The target is an HTH arsR-type domain-containing protein from Methanobacterium, possibly a single domain of it: MTVVLRELLGDSTKLSVLEELIERWGEPLTVDEIASISEVPVDVARDHLRELEAIGIVVASDEKYTLNKRDERAKALQILENEEYVRIAENSLKS

The starting binder is a nanobody: EVQLVESGGGVVQPGGSLRLSCVASRITSDIGSVAWYRQTPGNQRDWLATIFSSGFTLYADSVKGRFTVSRDNAKNTVYLQMNSLRPEDTALYYCRDLKNGYWGQGTLVTVSS

Backbone model:
């Protein structure tokens, strides 16, 4: 699984979790489901989700986690992802 | 094998409208985030618009107010509505799945009087 922001922010399991939650906007998911789609160990995903919840970009309810749709940082990340996707697309055409 | 297929291109007079479609040949999952590009001969492909799976949209300044991107997840389709077309909009139009990076064959839009 390629982390689109890795060249800008570094490759990390926390970034993997966050990018998958952004892609699945509004879908409440269990820790096990998030670990599976992010391809990280369950205990790692749990720790990341606790940290993300603590800063408010993720909300928890009934053992499931959802990206906080009202958090402006989630929108800012989508804008940043778009810039990287455009850069990557342009580079794929130069070869 | 996942593929995006563009359609809806054609010949139209200046000031006219066209709606392009980008359909995923879905094998396993829902259509994700999609971007539209266009290309004229001898030039790079230019980014036009992105629609995220969230529904959040972004537009290049050159098309803001004239082009609208939308999605219909039930049909696994993304649309590009192009209004107030100008001769400089003549190009081959492509959709690109952001996650997989595939390009389709494109659909030709010709704006001429």
């Amino acid at each position: 699984m390629t982390v689109v922001l890795r060249e800008l922010l570094g490759d990390s399991t926390k970034l993997s979790v966050l990018e998958e939650l952004i892609e699945r906007w509004g879908e409440p998911l269990t820790v096990d489901e998030i670990a599976s789609i992010s391809e990280v160990p369950v205990d790692v995903a749990r720790d990341h989700l606790r940290e993300l919840e603590a800063i408010g970009i993720v909300v928890a309810s009934d053992e499931k986690y959802t990206l906080n749709k009202r958090d402006e940082r989630a929108k800012a990340l989508q804008i940043l992802e778009n810039e990287e996707y455009v850069r990557i697309a342009e580079n794929s055409l130069k070869s | 094998e996942v593929q995006l297929v563009e359609s809806g291109g054609g010949v139209v007079q200046p000031g006219g409208s066209l709606r392009l479609s980008c359909v995923a040949s879905r094998i396993t999952s829902d259509i994700g985030s999609v971007a539209w590009y266009r290309q004229t001969p001898g030039n790079q492909r230019d980014w036009l618009a992105t629609i995220f799976s969230s529904g959040f949209t972004l537009y290049a300044d050159s098309v803001k107010g004239r082009f609208t991107v939308s999605r219909d997840n039930a049909k696994n389709t993304v649309y590009l509505q192009m209004n107030s077309l100008r001769p400089e909009d003549t190009a081959l139009y492509y959709c690109r799945d952001l996650k997989n990076g595939y390009w389709g064959q494109g659909t030709l839009v010709t704006v001429s009087s």

The site is mostly helical. The binder's CDR2 meets target E23, W25, Q78, I79 and N82, while CDR3 reaches M1, E20, Y85 and A89. Framework residues Y37, R45, W47 and W103 cover target V86, A89 and L93. Numbering is sequential along each chain, not by an antibody scheme.

All structures and binding effects here are computed, not measured. Each step modifies the best design so far, the incumbent, and is compared with it.

## Step 1: G32N and K99N

The G32N and K99N substitutions are predicted to reduce affinity sharply. No reliable bound structure emerges. Binder G32 had no steady contact, but K99 lay against target M1 and formed a salt bridge with E20. Losing that positive charge is a plausible cause.

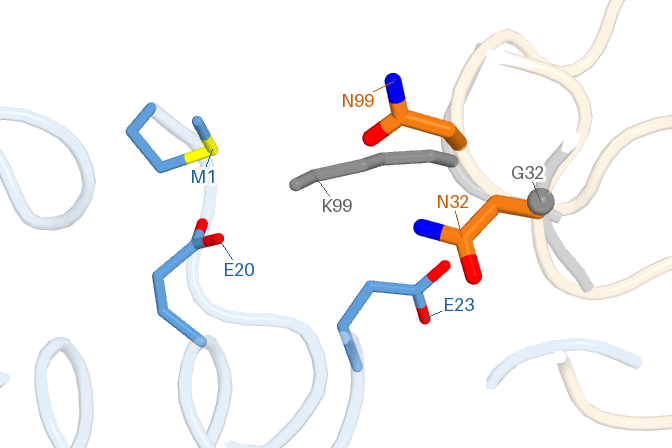
K99N and G32N laid onto the earlier pose near M1, E20 and E23, with old side chains gray, new ones orange and target residues blue. Each close-up shows one of several predicted models, with close polar atoms joined by dashes; the text follows the consensus of the predictions, so the two can differ.

## Step 2: T50L and L58H

With T50L and L58H, the modelled binder grips about the same. The pose shifts: binder L50 trades threonine's hydrogen bond to target N82 for packing on Y85 and V86, and H58 leaves I79 and N82 for V86. New hydrogen bonds from binder Y37 may offset the losses. Neither substitution is kept.

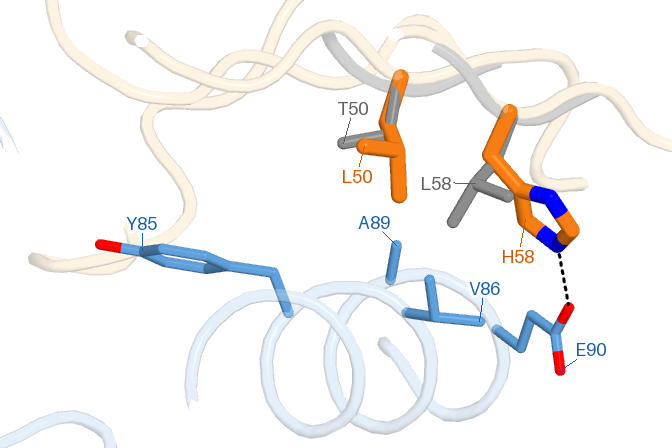
L58H and T50L near target Y85, V86, A89 and E90, with the old binder laid onto the new pose.

## Step 3: F52I and R96P

The F52I/R96P variant is predicted to be a far worse binder, and cannot be placed with confidence. Binder F52 rested on target Q78 and N82, and R96 on A89. Isoleucine lacks the flat ring and proline constrains the backbone, so either could be responsible.

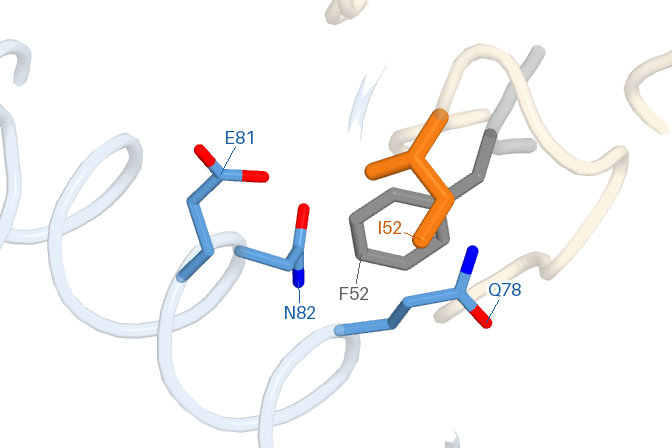
F52I beside target Q78, E81 and N82.

## Step 4: V34M and K99R

For this binder, V34M and K99R help predicted binding. Binder R99 keeps the salt bridge to target E20 and packs against E23 instead of M1. Arginine's broad charged group may suit this acidic patch, though M34, with no steady contact, could help indirectly. The variant becomes the incumbent.

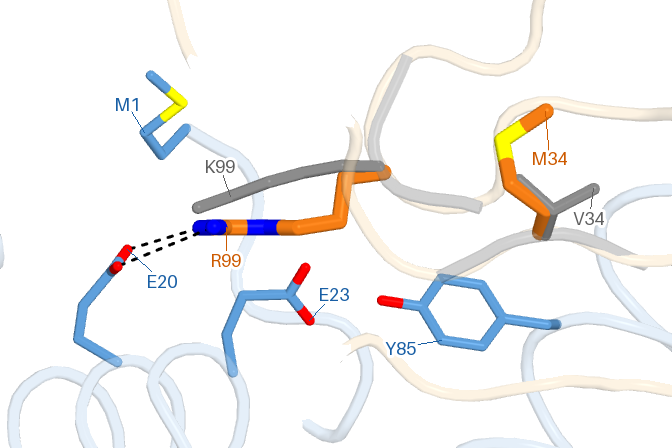
K99R and V34M with target M1, E20, E23 and Y85.

## Step 5: R96K and G101D

The R96K and G101D substitutions are together neutral for predicted affinity. Binder K96 rests on target A89 as arginine did, and D101 merely grazes S92. Binder W47 gains a backbone hydrogen bond to target E90, but binder D46 comes close to the same negative charge. The incumbent stays.

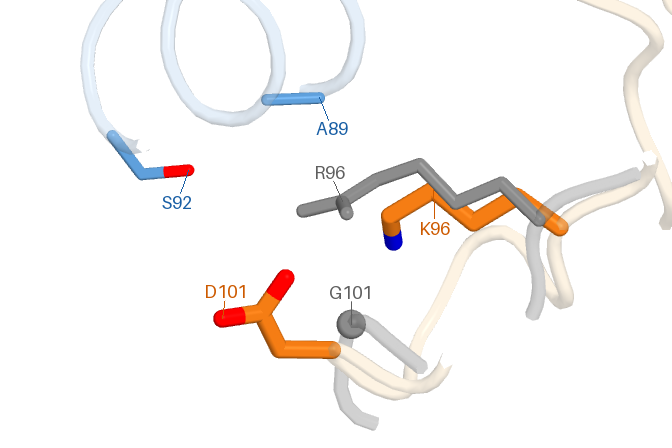
R96K and G101D near target A89 and S92.

## Step 6: G32N and F52Q

With G32N and F52Q, the binder is expected to grip far worse, and no dependable pose is found. Binder G32 brushed target E23, so a side chain there may crowd the interface, while Q52 removes the ring that lay on target Q78.

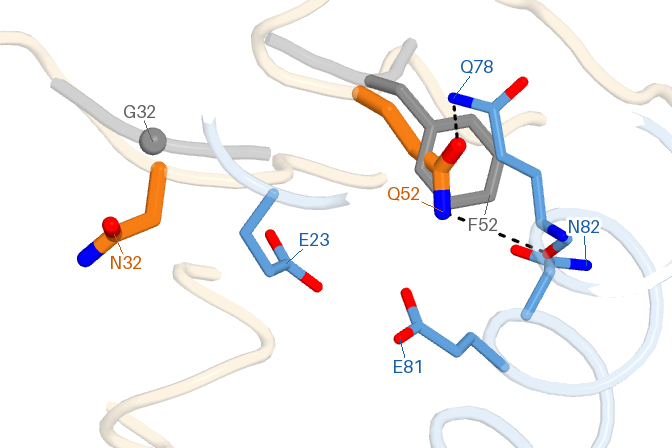
F52Q and G32N with target E23, Q78, E81 and N82.

## Step 7: T50A and F56R

The T50A/F56R variant is a worse binder in the prediction. Binder A50 cannot hydrogen-bond to target N82. Binder F56 covered target K75, Q78 and I79, whereas R56 pairs with E83 in a shifted pose. The new salt bridge apparently does not repay the losses, and the variant is dropped.

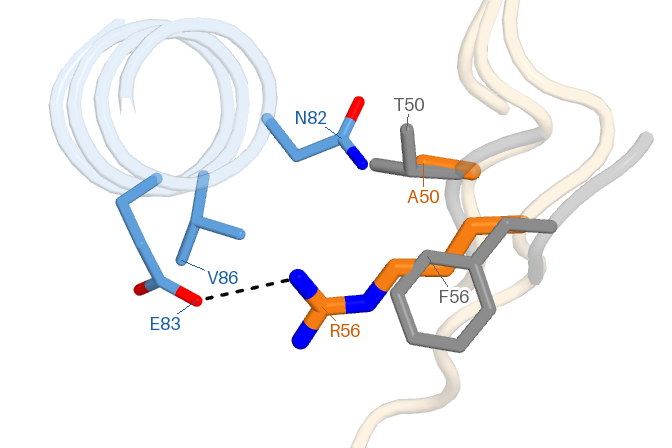
F56R and T50A near target N82, E83 and V86, with the old binder laid onto the new pose.

## Step 8: S54I and R99N

For this binder, S54I and R99N greatly hinder computed binding, leaving no credible pose. Binder S54 sat against target W25 and hydrogen-bonded to Q78, a bond isoleucine's side chain cannot make. As in step 1, N99 also removes the charge facing target E20.

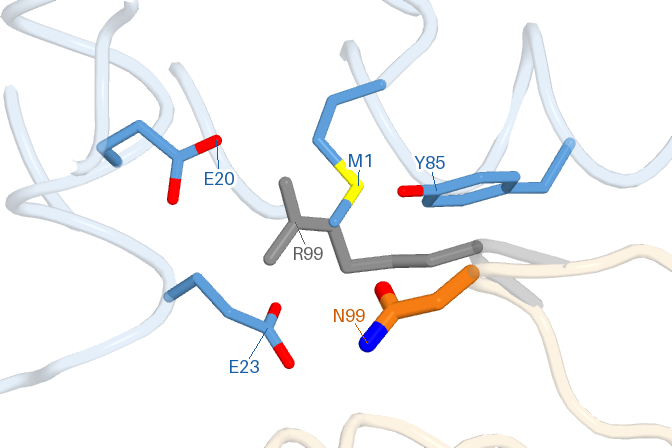
R99N laid onto the earlier pose, with target M1, E20, E23 and Y85.

## Step 9: R96S and R99S

The R96S and R99S substitutions strongly reduce predicted affinity. Binder S96 swaps packing on target A89 for a hydrogen bond to Y85. Binder S99 only skims target T2 and E23, with no bridge to E20. Removing positive charge probably hurts against this glutamate-rich surface.

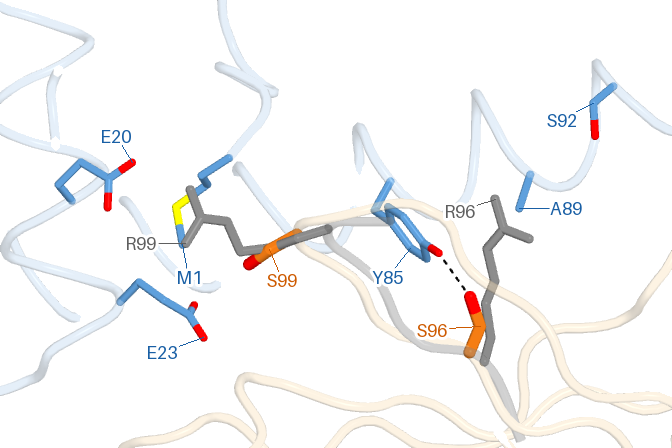
R99S and R96S with target M1, E20, E23, Y85, A89 and S92.

## Step 10: D30N and R96K

With D30N and R96K, the modelled binder grips better. Binder residue 30 has no steady contact before or after, K96 still meets target A89, and binder F52 regains packing on target N82, lost in step 4. These contacts explain little. Shedding a negative charge may help, but neither substitution is tested alone. This is the new incumbent.

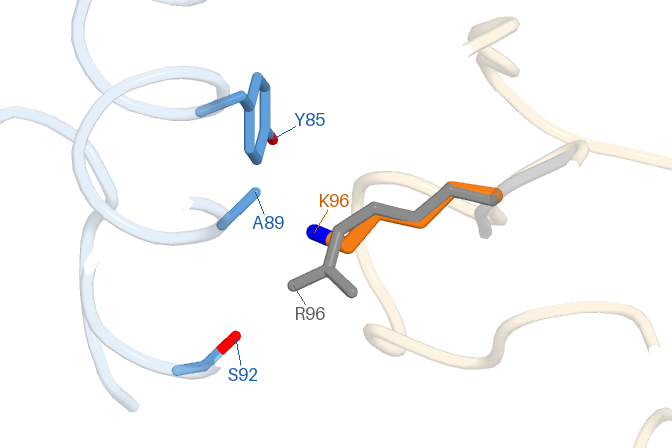
R96K beside target Y85, A89 and S92.

## Step 11: T50F and S53I

The T50F/S53I variant is predicted to be a much worse binder. Binder F50 leaves target N82 for Y85, V86 and A89 as the pose shifts. Binder I53 touches target E23 and R24 but loses serine's hydrogen bond to the E23 backbone. Added hydrophobic bulk seems a poor exchange for these polar contacts.

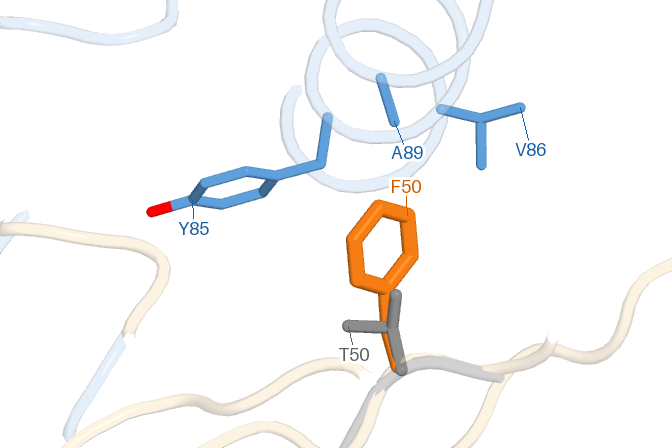
T50F near target Y85, V86 and A89, with the old binder laid onto the new pose.

## Step 12: S33V and F56S

For this binder, S33V and F56S severely hinder predicted binding. Binder S33 hydrogen-bonded to target E23 through backbone and side chain, while V33 lies on Y85 in a shifted pose. Binder S56 loses touch with target K75, Q78 and I79, presumably being too small to cover them.

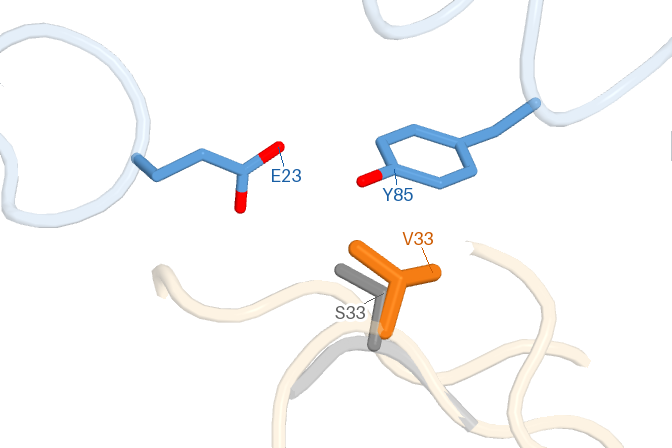
S33V with target E23 and Y85, the old binder laid onto the new pose.

## Step 13: S54R and L98F

The S54R and L98F substitutions greatly reduce computed affinity. Binder R54 stays on target W25, reaches R24 and forms a salt bridge with E27, but gives up the hydrogen bond to Q78. Binder F98 meets target Y85 as leucine did. Binder Y37 and F56 lose target A89 and I79 respectively, suggesting that larger side chains spoil the fit.

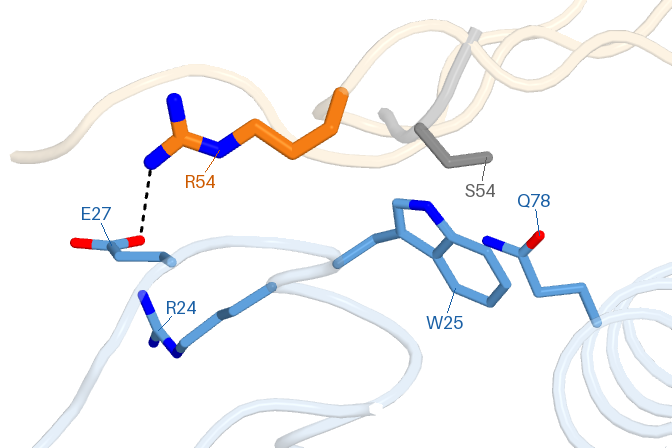
S54R with target R24, W25, E27 and Q78.

## Step 14: S54F and L98T

With S54F and L98T, the binder is expected to grip much worse. Binder F54 spreads over target W25, K75, Q78 and I79 without serine's hydrogen bond, and T98 still touches Y85. The pose shifts and binder S33 loses its hold on target E23, so the ring may displace the binder.

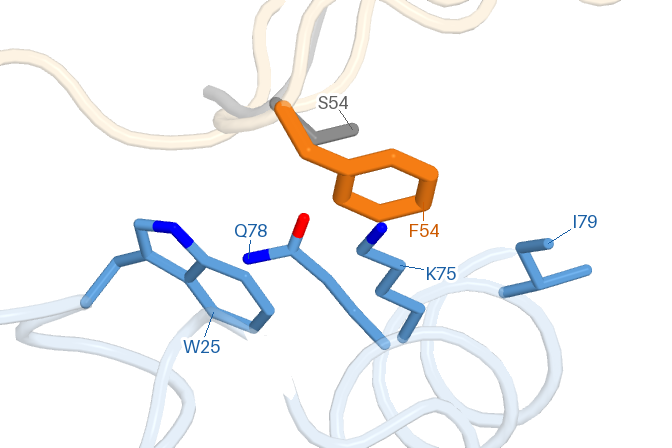
S54F near target W25, K75, Q78 and I79, with the old binder laid onto the new pose.

## Step 15: G32R and L98D

The G32R/L98D variant is a far worse binder by prediction, with no trustworthy pose. Binder R32 adds bulk where glycine just reached target E23, and D98 puts a charge where leucine packed on target Y85. Either could disrupt the interface.

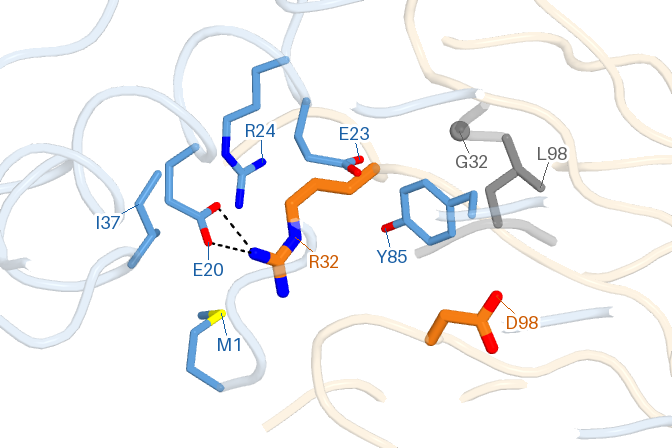
G32R and L98D with target M1, E20, E23, R24, I37 and Y85.

## Step 16: F52I and F56N

For this binder, F52I and F56N greatly hinder modelled binding, and the pose is again undetermined. Binder F52 covered target Q78 and N82, and F56 covered K75, Q78 and I79. Removing both rings probably strips away much of CDR2's packing against this helix.

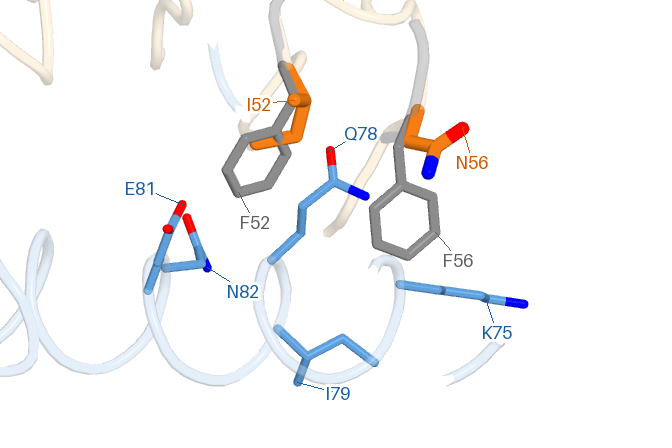
F56N and F52I laid onto the earlier pose, with target K75, Q78, I79, E81 and N82.

## What the predictions favor

The best design comes from step 10 and carries D30N, V34M, R96K and K99R. It has a confidently modelled interface and is predicted to bind far better than the start: EVQLVESGGGVVQPGGSLRLSCVASRITSNIGSMAWYRQTPGNQRDWLATIFSSGFTLYADSVKGRFTVSRDNAKNTVYLQMNSLRPEDTALYYCKDLRNGYWGQGTLVTVSS

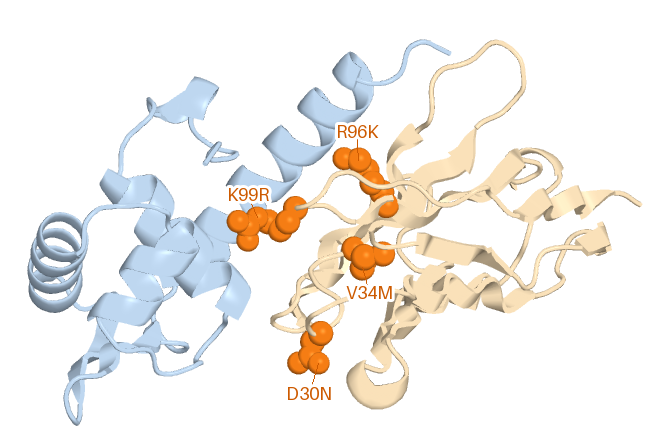
The final complex, with the target pale blue, the binder pale orange and side chains that differ from the start as orange spheres.

Because substitutions come in pairs, preferences at single positions remain inferences. The predictions favor a long positive side chain at binder 99, facing target E20 and E23, and lysine or arginine at 96, over target A89. They favor aromatic rings at binder 52 and 56 against the target helix from K75 to N82, leucine at 98 on target Y85, and framework packing on target V86, A89 and L93.

Small polar residues fit between these: binder S33 and S53 bond to target E23, S54 to Q78, and T50 to N82, although L50 is tolerated alongside H58. The predictions argue against replacing binder G32, enlarging S54, removing either CDR2 ring or neutralizing position 99, even where the replacement makes a new contact.